The target was a bacterial fibronectin type-III domain-containing protein, possibly represented by a single domain.

Target sequence: MALTLNPASSSSATLSWVANTERDLAGYRVYRATSSGNYGAPIATIQGNITQYIASGLQFGTTYFFVVTAFDIAGNESTYSNEVSKSIF

Starting minibinder of 70 residues: SAERHQKLQEKHLKQNQVYVAAKRAVYKAGKGKEADKLLAEVEKKFEKVGKQQLKEQAELDKEIAKEEAQ

Co-folded model of the target and the binder:
Amino acid sequence: MALTLNPASSSSATLSWVANTERDLAGYRVYRATSSGNYGAPIATIQGNITQYIASGLQFGTTYFFVVTAFDIAGNESTYSNEVSKSIF
Amino acid sequence: SAERHQKLQEKHLKQNQVYVAAKRAVYKAGKGKEADKLLAEVEKKFEKVGKQQLKEQAELDKEIAKEEAQ
């Protein structure tokens, strides 16, 4: 799954990704970290017909990393997307 | 603003659970191609919900950006 950062305000990150076409898709989970690869719980769960998320209120002086997963109606979750990053300055 | 983010995500999570339940019910009630047609109806019904979720995210982003500009 390909994750992209789009232009956004200085304190936000607009994430978009290529739609998962699986018929049993339930949705997506968005993950955020301040250290590459170190993700905890998702920051958002996205309805399966939506392929965008706006992460707002990001702190000045901090670099954020993001990945997205897809999950199906049985609760199975995919591997992470590619990681993207944004520094807030 | 952390509280606002959390409340919005809780609201969207509940809405997404309704969407998932609708899709699961279609598969329990139908087979193959019948499920395909019913799933298309579910997606159409929930299209407005998804667009509203995006709008709510954008509105919160604008509120926070305005507060930070002060």

All structures and verdicts on binding given here were computed, and none was measured.

## Trial 1: Phe46→Met/Gln57→Asn

This double replacement was predicted to diminish binding greatly relative to the starting design, which served as the reference. In the binder's second helix, the Phe46 backbone had hydrogen-bonded to target Gln47 and Asn49, while Gln57 had rested on target Tyr53 and bonded to the backbone of target Ile54. The variant could not be placed reliably on the target, and the effects of its replacements could not be separated.

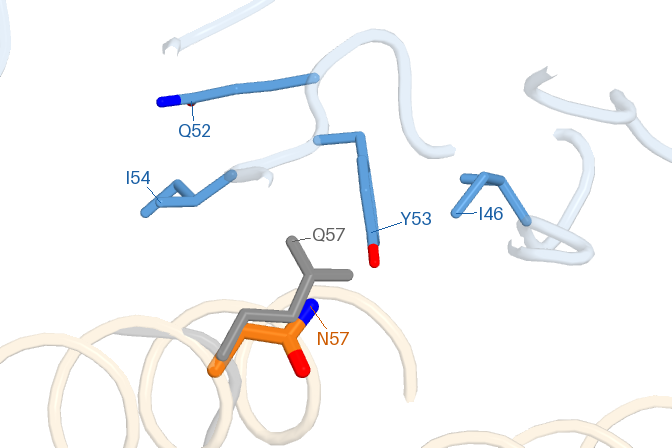
Binder Gln57→Asn, superimposed on the reference pose near target Ile46, Gln52, Tyr53 and Ile54, with the old side chain gray, the new one orange and target residues blue. Here and below, any dashes link polar atoms that lie close in one sampled model; a bond that most other predictions lack is treated as absent in the text.

## Trial 2: Leu54→Gln/Gln57→Glu

The calculation strongly disfavored Leu54→Gln/Gln57→Glu. Binder Leu54 had lain against target Ile50 and Gln52, and glutamine made this position polar. Glutamate kept the shape of binder Gln57 but lacked its amide hydrogens, the possible donors to the backbone of target Ile54. Either change might explain why no dependable binding mode emerged.

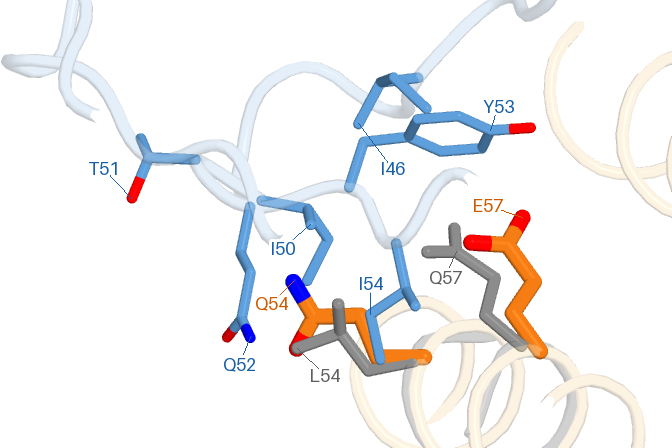
Binder Leu54→Gln/Gln57→Glu, superimposed on the reference pose, with target Ile46, Ile50, Gln52, Tyr53 and Ile54.

## Trial 3: Asp61→Gly

Asp61→Gly was predicted to be neutral and was not adopted. The aspartate had hydrogen-bonded to target Ser12 and leaned on target Ile54 and Ser56, whereas glycine only grazed that last serine. These contacts apparently brought little net benefit, perhaps because water could satisfy the same polar groups.

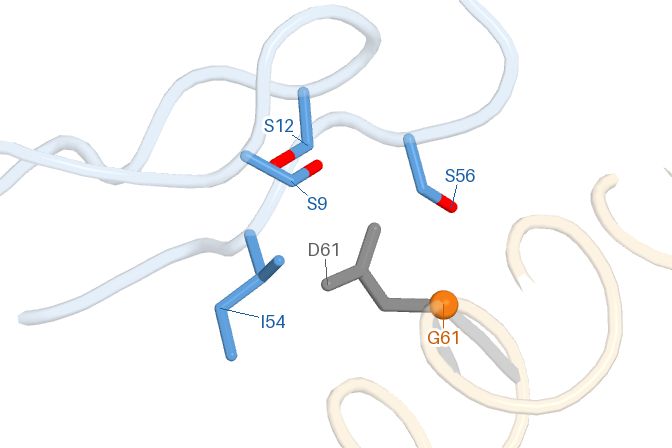
Binder Asp61→Gly beside target Ser9, Ser12, Ile54 and Ser56.

## Trial 4: Gly50→Asn

Gly50→Asn was predicted to be highly deleterious. The binder glycine had sat in faint contact with target Gln47, Asn49 and Ile50, and with asparagine the complex became uncertain. The absence of a side chain probably let the second helix approach this target loop, leaving too little room for an amide.

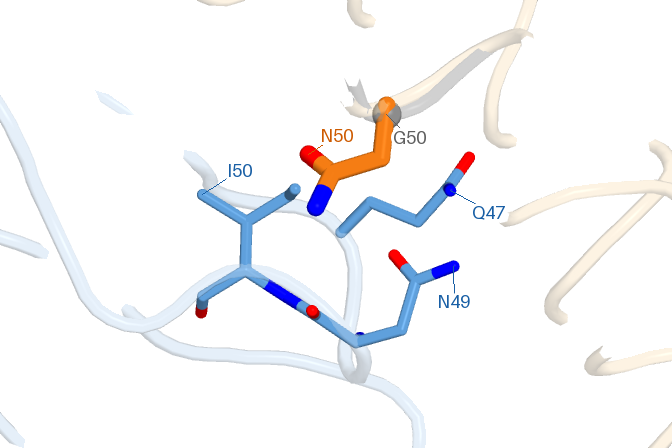
Binder Gly50→Asn, superimposed on the reference pose, with target Gln47, Asn49 and Ile50.

## Trial 5: Leu54→Trp/Asp61→Tyr

Predicted binding diminished sharply with Leu54→Trp/Asp61→Tyr. Large aromatic rings replaced the leucine that had met target Ile50 and Gln52 and the aspartate that had bonded to target Ser12. Crowding at either site was plausible, but the variant gave no trustworthy arrangement in which to check this.

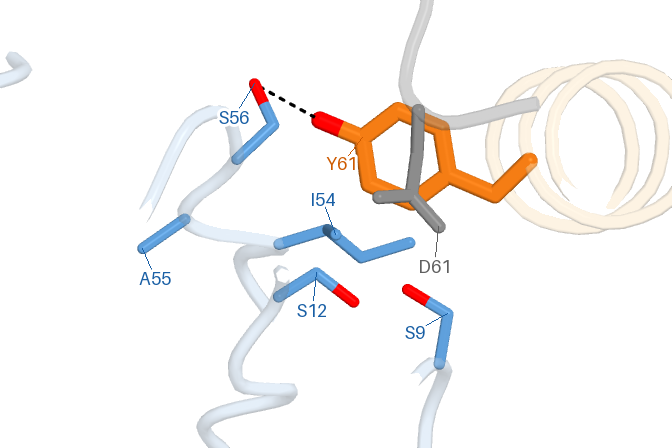
Binder Asp61→Tyr near target Ser9, Ser12, Ile54, Ala55 and Ser56.

## Trial 6: Arg24→Glu/Glu68→Arg

The paired charge reversals Arg24→Glu/Glu68→Arg were heavily disfavored by the calculation. In the binder's first helix, Arg24 had packed against target Ile73, which glutamate scarcely reached. Near the end of the second helix, Arg68 preserved the hydrogen bond to target Ser11 and added packing there.

Binder Val20 also lost target Ile73, and binder Lys23 lost its bond to the backbone of target Arg23, although new packing appeared elsewhere. Poorer coverage of the hydrophobic isoleucine was a likely cost, but neither replacement was tested alone.

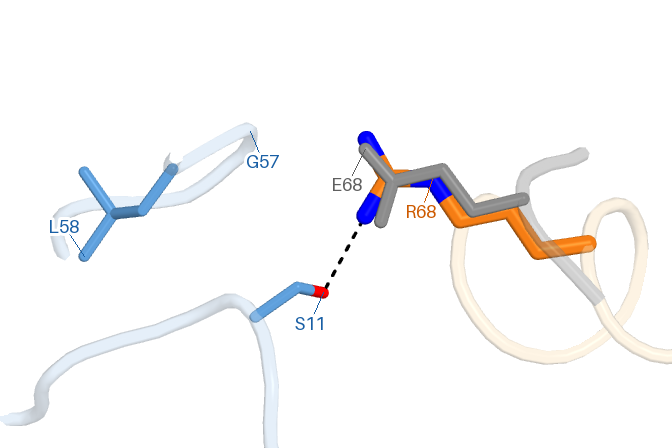
Binder Glu68→Arg with target Ser11, Gly57 and Leu58.

## Trial 7: Tyr19→Leu

Tyr19→Leu was predicted to diminish binding severely. The tyrosine had extended from the first helix onto target Gln47 and Gly48. Leucine found no lasting contact, and the backbone of binder Phe46 lost its hydrogen bond to target Asn49. This loop seemed to need the reach and flat face of a ring more than hydrophobicity alone.

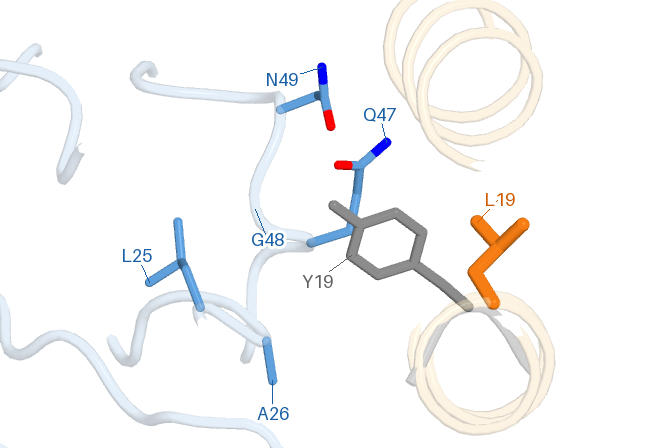
Binder Tyr19→Leu among target Leu25, Ala26, Gln47, Gly48 and Asn49.

## Trial 8: His12→Phe

His12→Phe was predicted to boost binding, and the variant became the reference. Histidine had made no persistent contact from this first-helix position, and phenylalanine only brushed target Thr45. Nearby, binder Asn16 moved its hydrogen bond from the backbone of target Thr45 to that of target Ala26, and its packing from target Gln47 to Thr45. Binder Lys23 gained contact with target Ile73, while binder Tyr19 left target Gly48. The benefit may therefore have been indirect, arising from how the helix was seated.

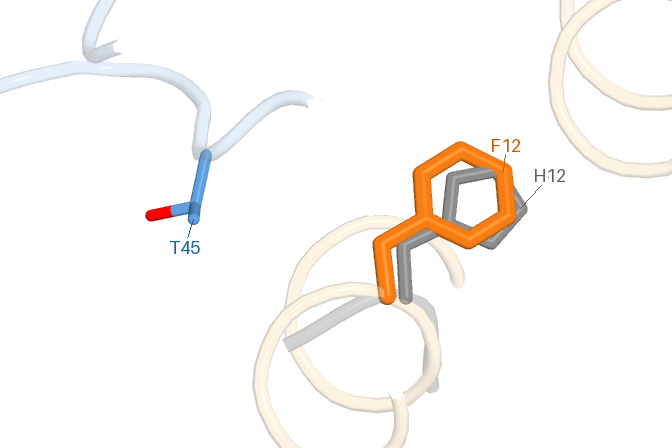
Binder His12→Phe next to target Thr45.

## Trial 9: Gln57→Asn

Made alone in the new reference, Gln57→Asn was disfavored by the calculation. The shorter amide still met target Tyr53 and still bonded to the backbone of target Ile54, against which it now also packed. The contacts did not explain the decline.

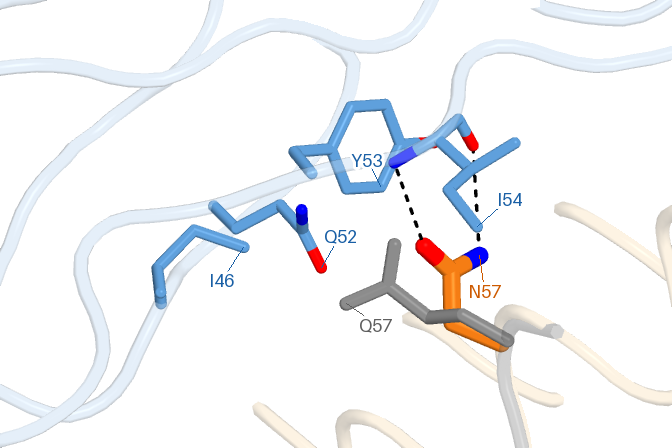
Binder Gln57→Asn facing target Ile46, Gln52, Tyr53 and Ile54.

## Trial 10: Leu13→Asn

Leu13→Asn was predicted to be deleterious. Leucine had covered Thr45 on a target strand, but asparagine hardly touched it. Binder Asn16 also lost that threonine and its bond to the backbone of target Ala26. A nonpolar partner presumably suited the threonine's methyl group and helped keep the neighboring helical turn in place.

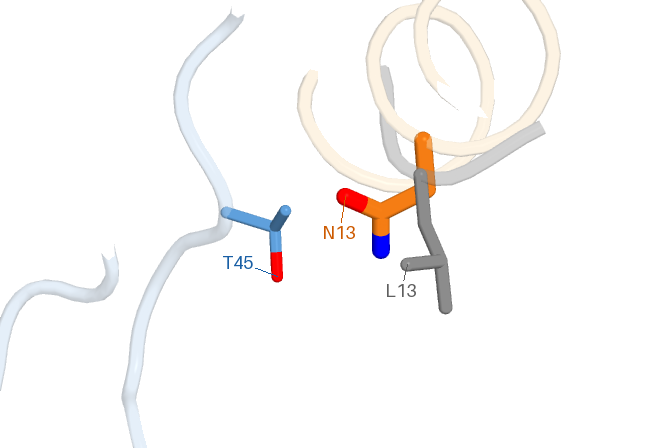
Binder Leu13→Asn opposite target Thr45.

## Trial 11: Arg24→Met/Phe46→Val

A large loss of binding was predicted for Arg24→Met/Phe46→Val, whose placement on the target was unreliable. In the reference, binder Arg24 both packed against target Ile73 and hydrogen-bonded to its backbone, a bond that a methionine side chain could not donate. Binder Phe46 only skimmed target Gln47 and Asn49, but the smaller, β-branched valine might have unsettled its helix. Either replacement could have been responsible.

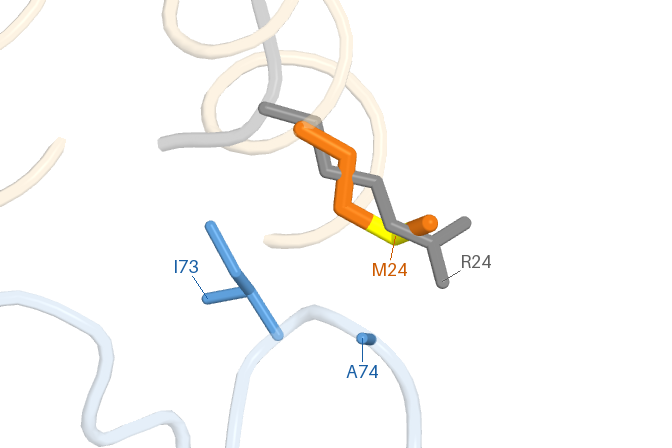
Binder Arg24→Met beside target Ile73 and Ala74.

## Trial 12: Asn16→Ala/Tyr27→Leu

Asn16→Ala/Tyr27→Leu was strongly disfavored by the calculation. Alanine touched target Gln47 but gave up the asparagine's packing on target Thr45 and its bond to the backbone of target Ala26. Leucine lay against target Arg23 and Asp24, without the tyrosine's hydrogen bonds to their backbones or its contact with target Ile73. Both sites thus lost bonds to the target's main chain, and this trial could not show which mattered more.

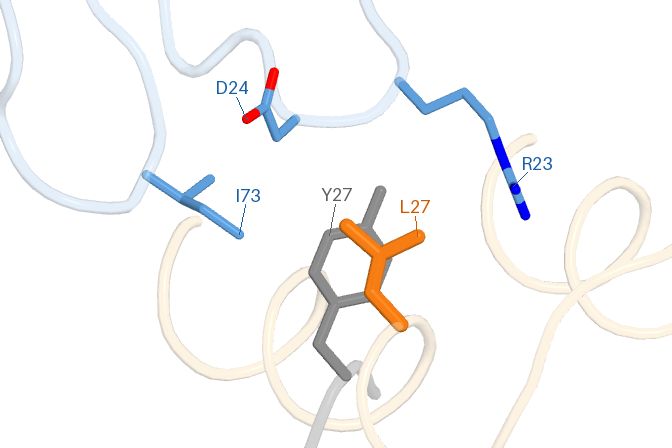
Binder Tyr27→Leu with target Arg23, Asp24 and Ile73.

## Trial 13: Ala2→Asp

Predicted binding diminished with Ala2→Asp. The position lay at the start of the first helix, where neither side chain engaged the target consistently, so the contacts offered no explanation.

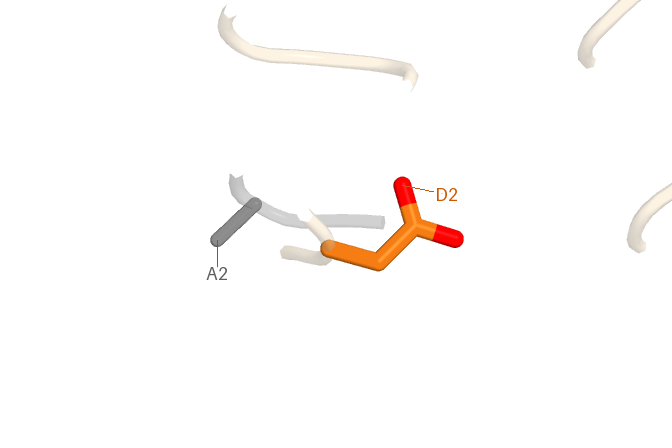
Binder Ala2→Asp, with no target residue near enough to be drawn.

## Trial 14: Leu39→Glu

The calculation disfavored Leu39→Glu in the second helix. Like leucine, glutamate made only marginal contact with target Arg23, forming no salt bridge despite its opposite charge. The backbones of binder Val26 and Gly30 gained hydrogen bonds to that arginine. However, binder Asn16 and Lys23 lost theirs to the backbones of target Ala26 and Leu25, respectively, and binder Val20 parted from target Ile73. These losses seemed to outweigh the gains.

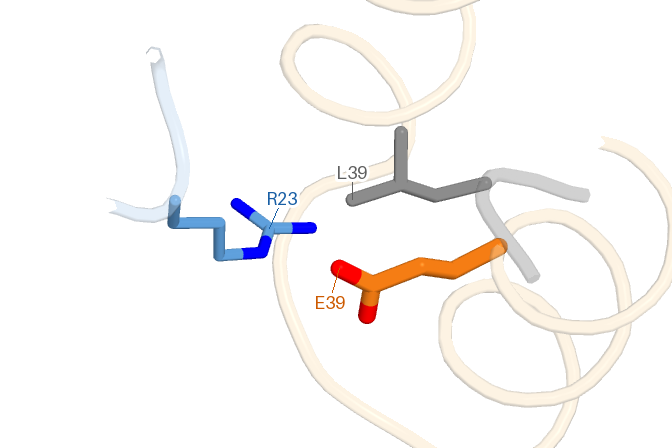
Binder Leu39→Glu near target Arg23.

## Trial 15: Phe46→Asn/Leu54→Tyr

Phe46→Asn/Leu54→Tyr was predicted to be severely deleterious and yielded no well-defined complex. Tyrosine may have been too bulky for the leucine's place against target Ile50 and Gln52. Equally, asparagine, a poor helix former, may have disturbed the binder where phenylalanine had bordered target Gln47 and Asn49.

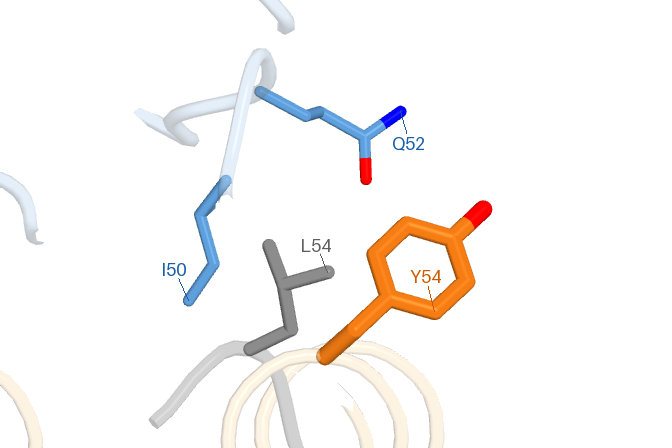
Binder Leu54→Tyr opposite target Ile50 and Gln52.

## Trial 16: Ile64→Glu

Ile64→Glu was predicted to diminish binding. Late in the second helix, isoleucine had made glancing contact with target Ser56 and Gly57, and glutamate formed a hydrogen bond to that glycine's backbone. Target Ser56 meanwhile exchanged its hydrogen bond with binder Asp61 for one with binder His5. The new bond to glycine perhaps failed to repay the cost of stripping water from a carboxylate.

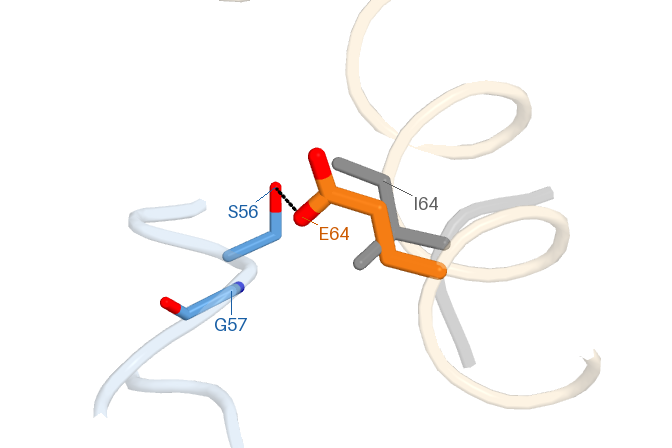
Binder Ile64→Glu beside target Ser56 and Gly57.

## Trial 17: Leu54→Gly

The calculation heavily disfavored Leu54→Gly. Removing the side chain that had rested on target Ile50 and Gln52 left the binder without a convincing docked position. This single replacement showed that binder position 54 mattered in its own right, probably through hydrophobic packing, although glycine could also have loosened the helix.

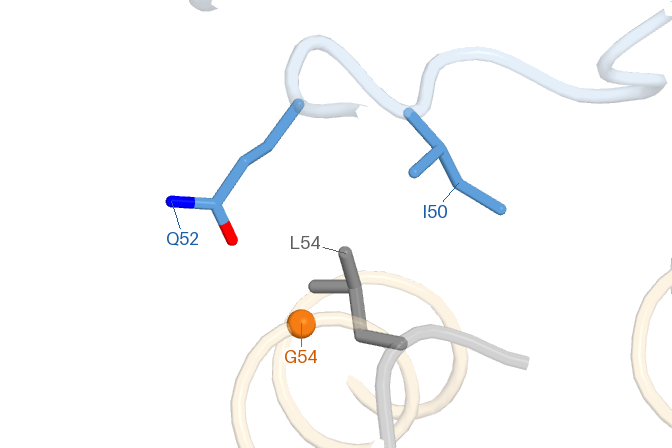
Binder Leu54→Gly with target Ile50 and Gln52.

## Trial 18: His5→Ile/Gln57→Asn

His5→Ile/Gln57→Asn was predicted to be beneficial, and both replacements joined Phe12 in the reference. Isoleucine packed against target Ser56 as histidine had. Asparagine kept the glutamine's contacts and added packing on target Ile54, while binder Gln9 gained packing and a hydrogen bond with target Tyr53.

Gln57→Asn alone had been disfavored against the same reference, so the gain appeared to depend on binder Ile5. Whether it acted independently or together with the shorter amide remained unresolved.

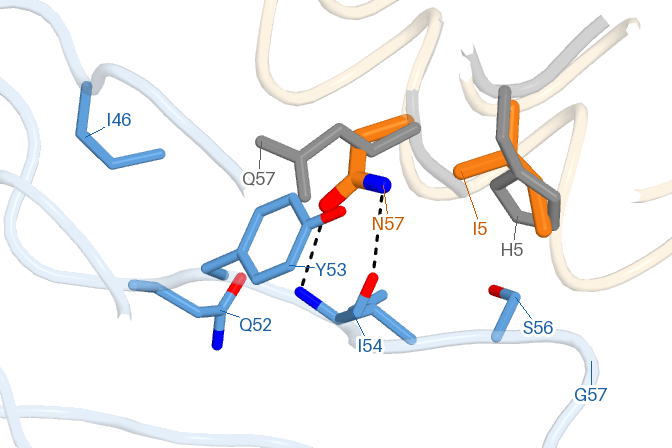
Binder His5→Ile/Gln57→Asn with target Ile46, Gln52, Tyr53, Ile54, Ser56 and Gly57.

## Trial 19: Ala2→Asp/Tyr27→Leu

Ala2→Asp/Tyr27→Leu left predicted binding essentially unchanged, and the reference was retained. The aspartate again made no lasting contact. Leucine kept the tyrosine's packing on target Asp24 and Ile73 and also reached target Arg23. Binder Gln9 lost its bond to target Tyr53, and binder Asn16 switched from the backbone of target Ala26 back to that of Thr45. The tolerance of leucine here suggested that Asn16→Ala had been the costlier replacement in trial 12, although the backgrounds differed.

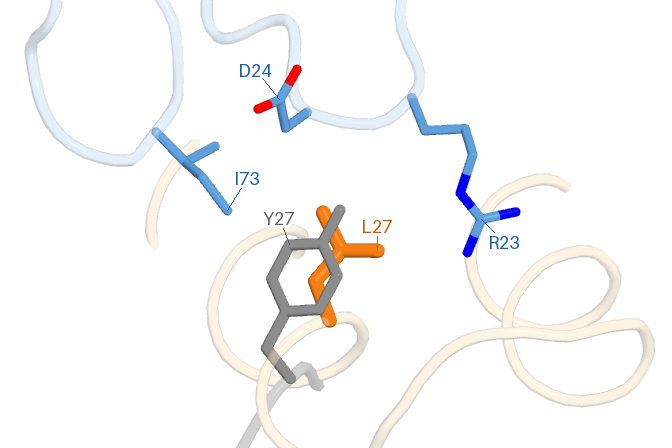
Binder Tyr27→Leu alongside target Arg23, Asp24 and Ile73.

## The resulting design

The best design came from trial 18 and carried His5→Ile/His12→Phe/Gln57→Asn. It was predicted to bind far better than the starting design, and its interface was modelled with confidence.

Final sequence: SAERIQKLQEKFLKQNQVYVAAKRAVYKAGKGKEADKLLAEVEKKFEKVGKQQLKENAELDKEIAKEEAQ

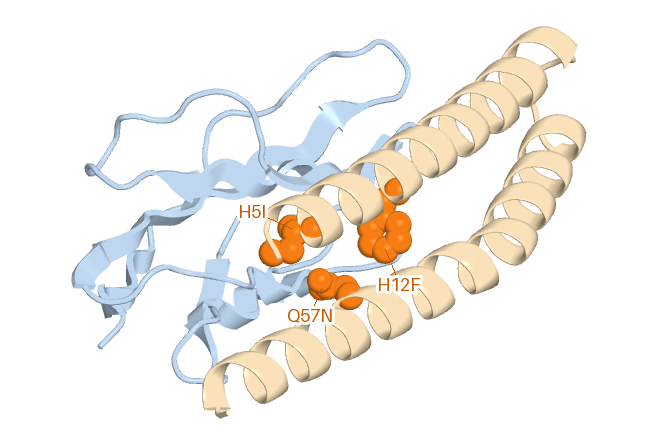
The final complex, with the target pale blue, the binder pale orange and the side chains introduced by His5→Ile/His12→Phe/Gln57→Asn as orange spheres.

On the binder's first helix, the predictions favored nonpolar side chains over small hydroxyl-bearing target residues: Ile5 against target Ser56, and Leu13, with Phe12 at the margin, against target Thr45. They also favored an aromatic ring at binder position 19, beside target Gln47. Binder Asn16, Lys23 and Arg24 supplied hydrogen bonds to the target's backbone, while binder Val20, Lys23, Arg24 and Tyr27 surrounded target Ile73, although none of these was tested singly. Binder Asp36 formed a salt bridge with target Arg23 but was never varied.

On the second helix, the predictions favored glycine at position 50, close to the target loop, and a medium-sized aliphatic side chain, Leu54, against target Ile50 and Gln52. An amide at binder position 57 bonded to the backbone of target Ile54, with asparagine favored only alongside Ile5. Binder positions 27 and 61 appeared more forgiving.

The calculations argued against enlarging binder Gly50, removing the ring of Tyr19, making Leu13 polar or truncating Leu54. All other changes to binder Leu54, and all changes to Asn16, Arg24 or Phe46, were also strongly disfavored, though examined only in pairs. Acidic residues introduced singly at binder positions 2, 39 and 64 diminished predicted binding, even where new hydrogen bonds appeared.